# Interface edits in a nanobody designed against MoaC

The starting design is a nanobody (VHH) modelled against helices, a loop and a strand of cyclic pyranopterin monophosphate synthase MoaC from an Elusimicrobiota bacterium.

Target sequence: MIDISKKKITKRRAVAEGIIILTPQIINDIKNKKVPKGDVLSFAESAALLAVKNTPNVLPHCHPVKITKAKLNFEIKNDSIKVSCEVEGFDRTGFEMEALYGVAVSLLTIYDMCKVYKKEIKISQIYLKEKSK

Starting nanobody: QVQLQESGGGLVQAGGSLRLSCAASGTISSDYSMGWYRQAPGKEREFVATIFSRGSTLYADSVKGRFTISRDNAKNTVYLQMNSLKPEDTAVYYCAVVLHRYGDTYTSEMYWGQGTQVTVSS

Numbering is sequential along each chain and follows no antibody scheme. All structures and outcomes here are computed predictions, untested by experiment.

In CDR2, Phe52 rests against target Ser42, Phe43 and Ser46, while Ser53 and Arg54 hydrogen-bond to the target loop containing Asp39. In CDR3, Tyr102 leans on target Lys33, and Asp104 and Tyr106 pair their backbones with target Ile76 and Phe74, respectively. Asp31 in CDR1 forms a salt bridge with target Lys33, and framework Phe47 meets target Leu50.

Each mutant is built on the best design so far.

## Phe52→Leu, Tyr102→Phe, Thr107→Arg

These edits are predicted to weaken binding greatly and are discarded. The mutant cannot be placed reliably, so its contacts are unknown. Removing the Phe52 ring from the target helix may contribute, but no edit is tested alone.

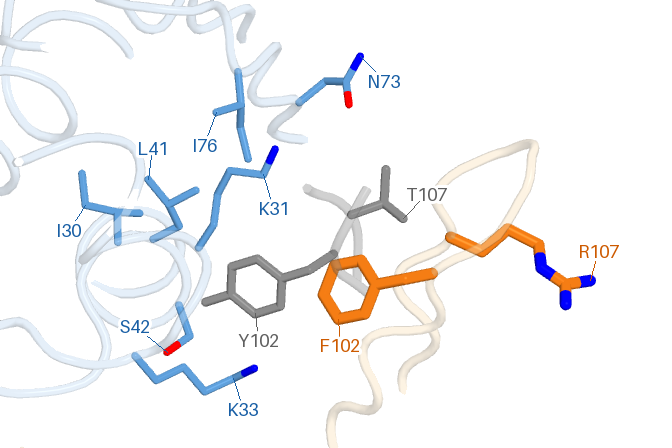
Tyr102→Phe and Thr107→Arg overlaid on the earlier pose near target Lys33 and Asn73, with old side chains gray, new ones orange and target residues blue. Only one of the repeated predictions is pictured each time, with dashes for its possible hydrogen bonds; the description keeps to bonds found in a majority of the models.

## Phe52→Thr, Ser53→His, Tyr102→Trp

Where these edits are made, predicted affinity falls sharply, and the starting design stays. Trp102 reaches target Ile30, Lys31, Leu41 and Ile76. However, the small Thr52 trades the helix for target Asp39, His53 lacks serine's side-chain hydrogen bond to that aspartate, and binder Tyr106 loses its bond to target Glu45. These losses may outweigh any gain.

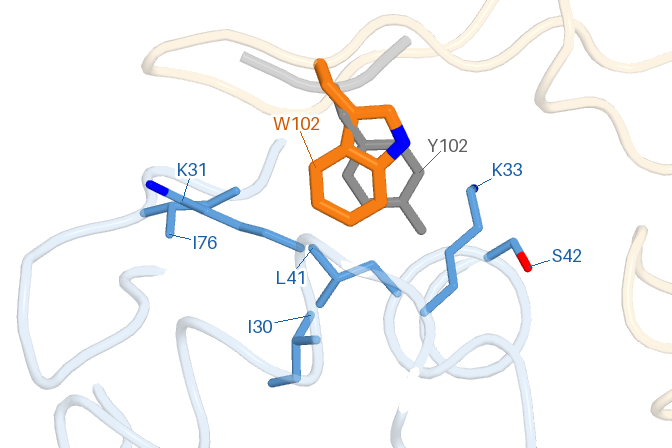
Tyr102→Trp beside target Ile30, Lys31, Leu41 and Ile76.

## Ser53→Asp, Tyr102→Trp, Tyr106→Val

A large impairment is predicted, and the edits are dropped. No dependable pose emerges. Judging from the starting structure, Asp53 would bring a negative charge beside target Asp39, and Val106 would cover less of target Leu41 and Phe74 than tyrosine does.

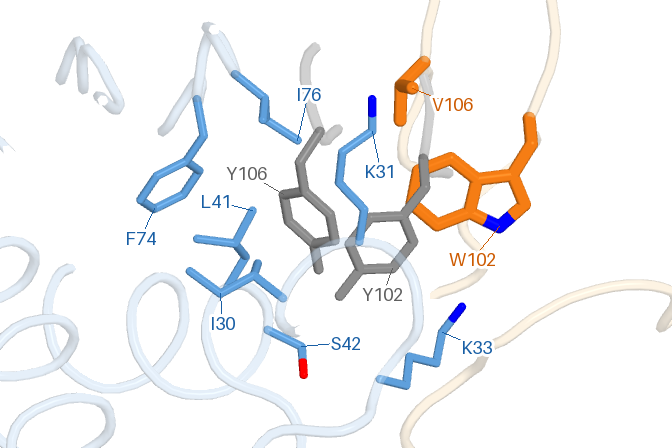
Tyr106→Val and Tyr102→Trp overlaid on the earlier pose near target Leu41, Phe74 and Ile76.

## Ser53→Asn, Ser56→Met, Thr107→Arg

These edits leave predicted binding about unchanged and are not kept. Where Ser56 only grazes target Phe43, Met56 lies against it and target Gly38 and Met113. Asn53 gives up the hydrogen bonds to target Asp39, and Arg107 finds no lasting partner. Gain and loss may cancel.

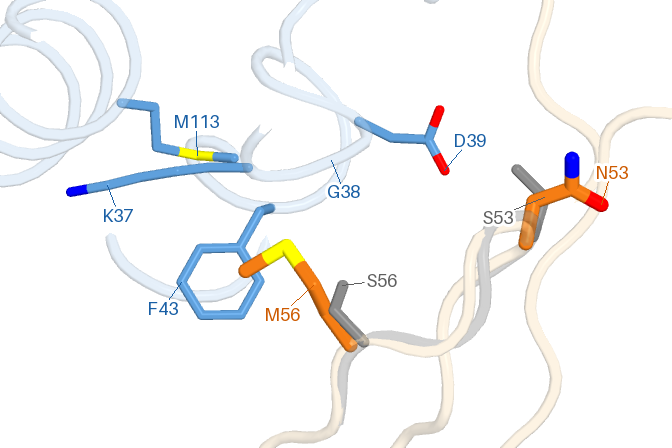
Ser56→Met and Ser53→Asn beside target Asp39, Phe43 and Met113.

## Asp31→His, Thr57→Ile, Ser108→His

With these edits, computed affinity drops steeply, so the starting design stands. The mutant's placement is uncertain. Possible costs are the salt bridge from Asp31 to target Lys33 and the hydrogen bond from Ser108 to target Glu45.

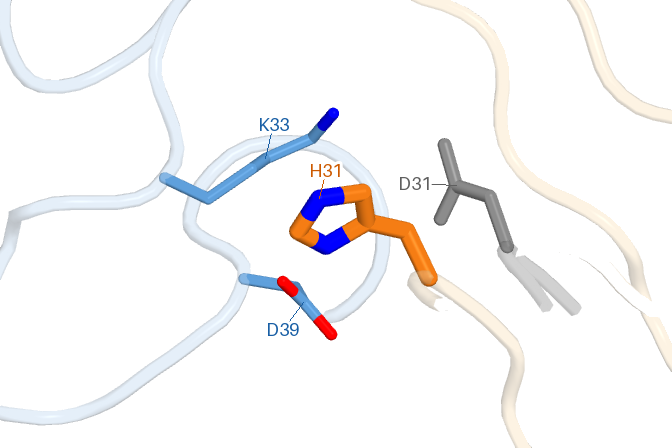
Asp31→His beside target Lys33 and Asp39.

## Phe52→Tyr, Tyr102→Ile, Gly103→Asn

The expected effect is impaired binding, and the edits are set aside. Tyr52 hydrogen-bonds to target Ser46, Ile102 exchanges target Lys33 for Ile30, Lys31 and Ile76, and the Asn103 backbone bonds to target Lys31. These plausible contacts do not explain the decline.

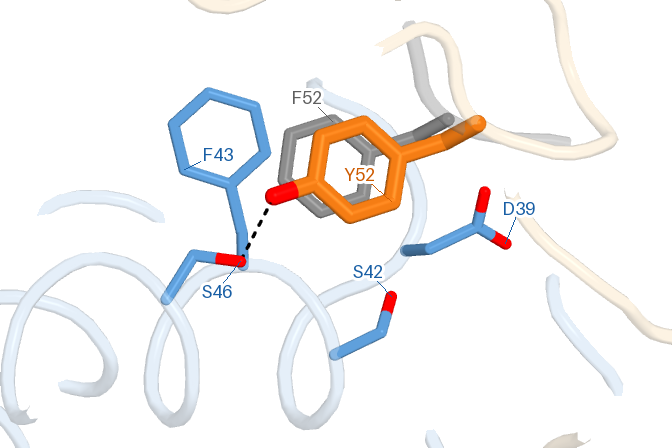
Phe52→Tyr beside target Ser42, Phe43 and Ser46.

## Arg54→Thr, Gly103→Thr

This pair weakens modelled binding and is not retained. Arg54 hydrogen-bonds to the backbone of target Lys33, Val35 and Gly38, a network the shorter threonine loses. Binder Ser53 also releases target Asp39, and new bonds to that aspartate from binder His100 and Tyr102 apparently do not compensate. Thr103 makes little contact.

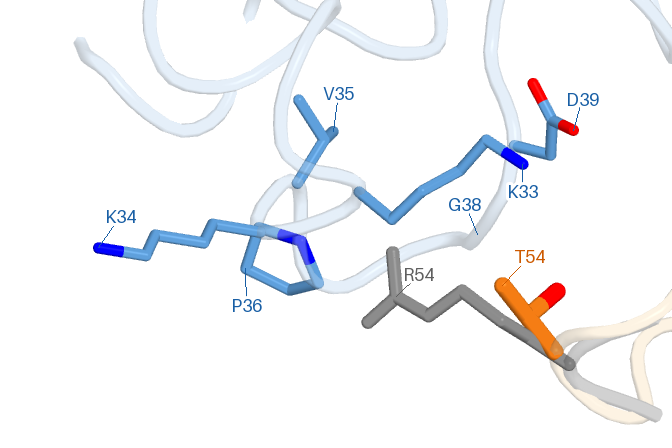
Arg54→Thr beside target Lys33, Val35, Gly38 and Asp39.

## Ser56→Asn, Val98→Arg, Tyr102→Trp

Where these edits are made, predicted affinity climbs, and this mutant becomes the best design so far. Arg98 forms a salt bridge with target Glu45, where valine has no stable contact. Trp102 leaves target Lys33 for the largely nonpolar patch of Ile30, Lys31, Leu41 and Ile76, which should suit a broad indole ring. Asn56 bonds to the backbone of target Lys37 and rests on target Phe43.

Elsewhere, framework Glu44 pairs with target Lys53, and binder Thr105 settles against the target strand. The credit cannot be divided among the edits.

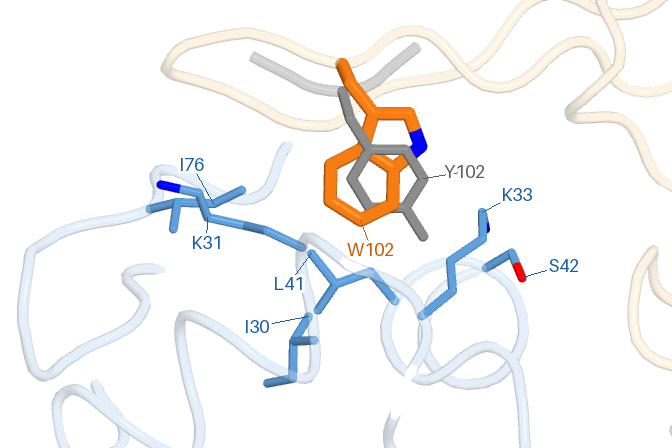
Tyr102→Trp among target Ile30, Lys31, Lys33, Leu41 and Ile76.

## Asn56→Ala, Trp102→Tyr, Asp104→Ser

An impairment is predicted, and the edits are dropped. Tyr102 returns to target Lys33, keeping only Ile76 of the nonpolar patch. Ala56 cannot hydrogen-bond to target Lys37 as asparagine does, and binder Thr107 loses a bond to target Asn73. Ser104 preserves the backbone pairing, so the losses elsewhere seem likelier causes.

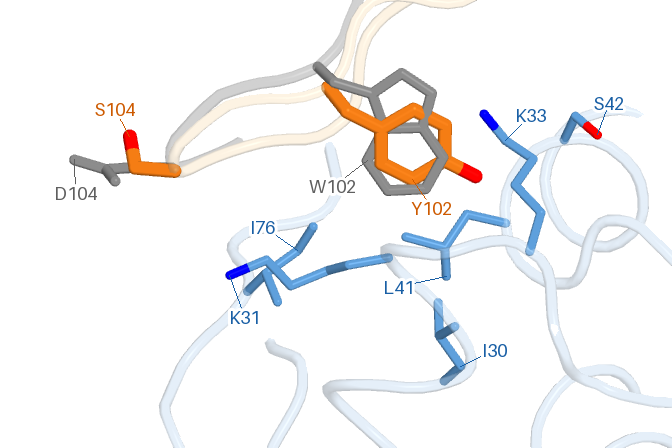
Trp102→Tyr and Asp104→Ser beside target Lys33, Leu41 and Ile76.

## His100→Ile, Tyr106→Trp

These edits strengthen predicted binding, and both are carried forward. Trp106 replaces tyrosine's hydrogen bond to target Glu45 with packing, while keeping contact with target Leu41, Ser42 and Phe74 and the backbone pairing. Ile100 largely withdraws from target Ser42, and binder Leu58 and Thr105 lose some contact. The larger ring may fill the space between helix and strand better, though its effect is not isolated.

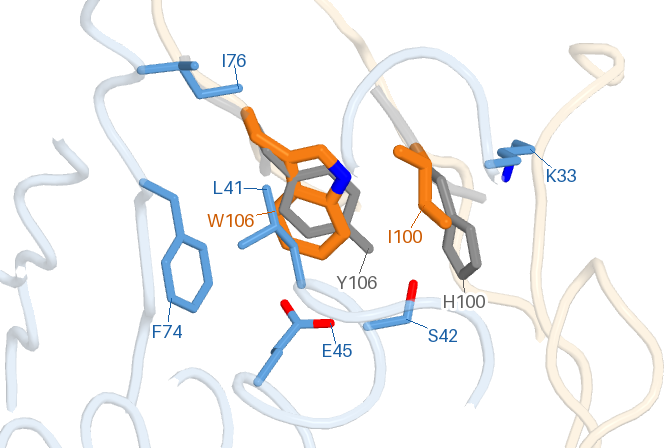
Tyr106→Trp and His100→Ile beside target Leu41, Ser42, Glu45 and Phe74.

## Phe52→Arg, Arg54→Gly

With this pair, expected affinity plunges, and neither edit is kept. The complex is too uncertain to read. The edits remove both the ring against the target helix and the side chain holding the target loop, probably leaving CDR2 poorly anchored.

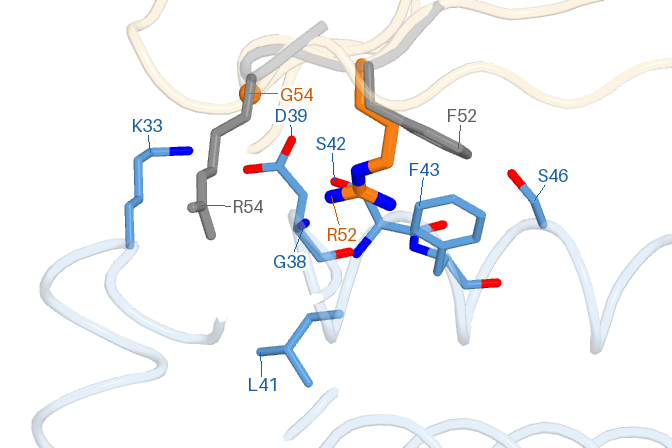
Arg54→Gly and Phe52→Arg overlaid on the earlier pose near target Gly38, Asp39 and Phe43.

## Trp102→Lys, Asp104→Glu

The computed result is a severe impairment, and the pair is discarded. Lys102 abandons the nonpolar patch and puts a positive charge near target Lys33. Glu104 loses the backbone pairing with target Ile76, and the CDR2 backbone releases target Asp39. Lost packing and charge repulsion may together unsettle the wider interface.

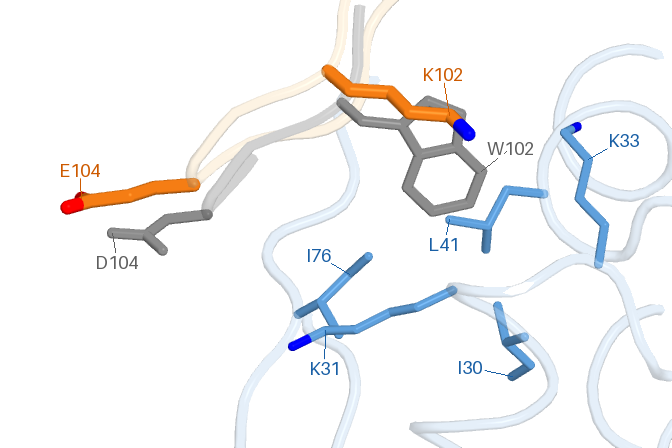
Trp102→Lys and Asp104→Glu beside target Ile30, Lys33 and Ile76.

## Phe52→Tyr, Arg54→Leu, Trp106→Tyr

These edits weaken predicted binding and are not adopted. Leu54 still lies along the target loop, but its side chain cannot donate arginine's hydrogen bonds, a likely cost. Tyr52 bonds to target Ser46 and Tyr106 to target Ser42 and Glu45, in place of packing there. Binder Thr107 loses its bonds to target Lys71 and Asn73.

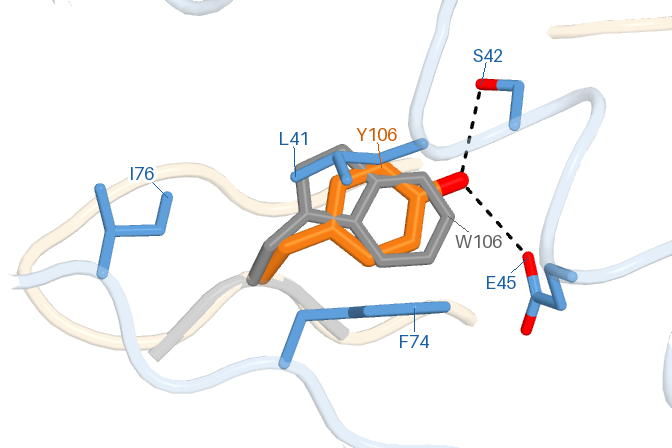
Trp106→Tyr beside target Leu41, Ser42, Glu45 and Phe74.

## Asn56→Leu, Arg98→Glu, Thr107→Leu

Where these edits are made, modelled affinity falls steeply, and the best design so far stands. No trustworthy pose is available. By inference, Glu98 would turn the salt bridge with target Glu45 into repulsion, and Leu107 lacks a hydroxyl to offer target Lys71 and Asn73.

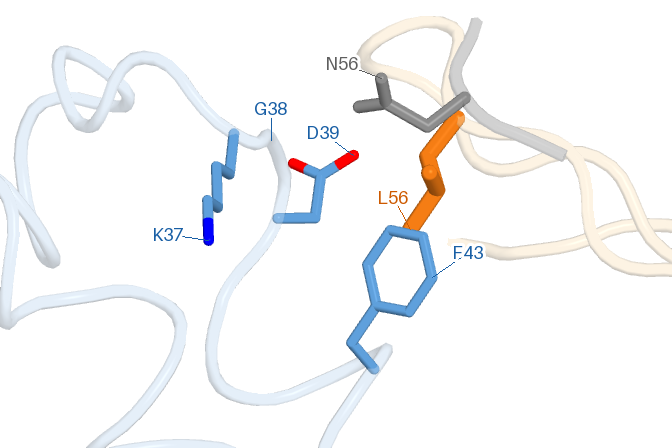
Asn56→Leu overlaid on the earlier pose near target Lys37 and Phe43.

## Thr57→Pro, Arg101→Tyr

An improvement is predicted, and both edits are kept. The contacts do not explain it: before and after, position 57 only brushes target Phe43, and position 101 has no persistent partner. Proline might stiffen CDR2, but that is conjecture.

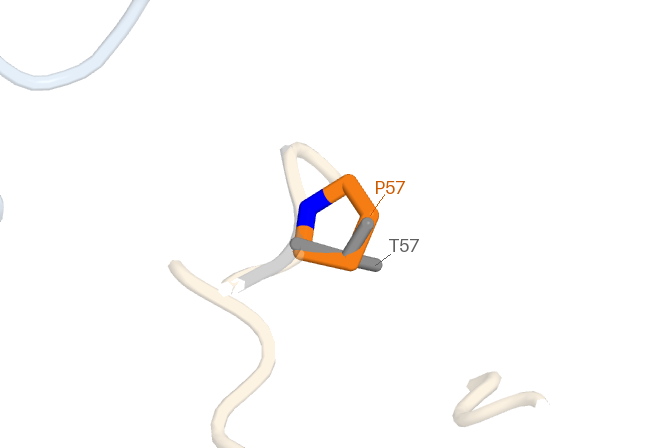
Thr57→Pro, with no target residue near enough to be drawn.

## Ser53→Glu, Trp102→Val, Trp106→Leu

These edits greatly weaken predicted binding and are discarded. The mutant has no well-defined placement. Smaller side chains would probably leave much of the surface under both tryptophans uncovered, while Glu53 would approach the like-charged target Asp39.

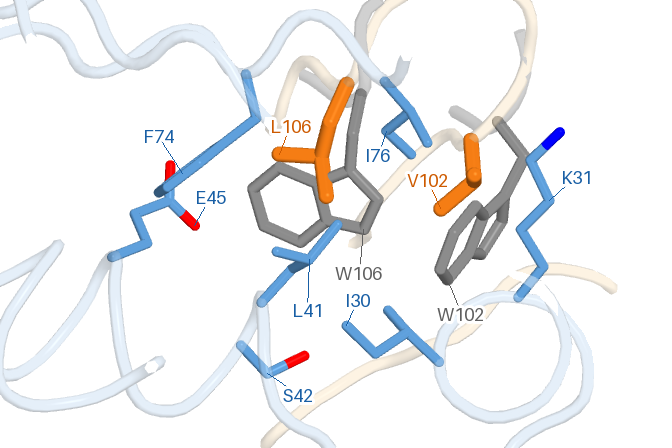
Trp106→Leu and Trp102→Val overlaid on the earlier pose near target Ile30, Leu41, Phe74 and Ile76.

## The final design

The best design overall carries Ser56→Asn, Thr57→Pro, Val98→Arg, His100→Ile, Arg101→Tyr, Tyr102→Trp and Tyr106→Trp. It is predicted to bind far better than the starting design, and its interface is modelled with confidence.

Final nanobody: QVQLQESGGGLVQAGGSLRLSCAASGTISSDYSMGWYRQAPGKEREFVATIFSRGNPLYADSVKGRFTISRDNAKNTVYLQMNSLKPEDTAVYYCAVRLIYWGDTWTSEMYWGQGTQVTVSS

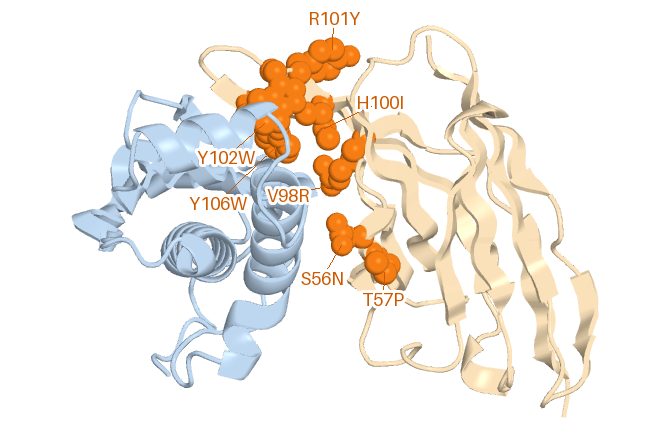
The final complex, with the target pale blue, the binder pale orange and side chains that differ from the start as orange spheres.

## What MoaC wants from a binder

In CDR3, the predictions favor large aromatic side chains: Trp102 on the patch around target Ile30, Leu41 and Ile76, and Trp106 between target Leu41, Glu45 and Phe74. They also favor a positive Arg98 opposite target Glu45. Along the target strand, the preferred design keeps backbone pairing from binder positions 104 and 106 and hydrogen bonds from the small, polar Thr107 and Ser108.

In CDR2, they favor Phe52 against the target helix, a small Ser53 beside target Asp39, and Arg54 donating hydrogen bonds to the target loop's backbone. Binder Pro57 and Tyr101 help as a pair, for no reason evident in the contacts.

The predictions disfavor mutants that replace binder Phe52 or Arg54, shrink either interface tryptophan, or bring like charges together, with acids near target Asp39 or Glu45 or lysine near target Lys33. Because every mutant combines edits, these preferences for individual positions remain inferences.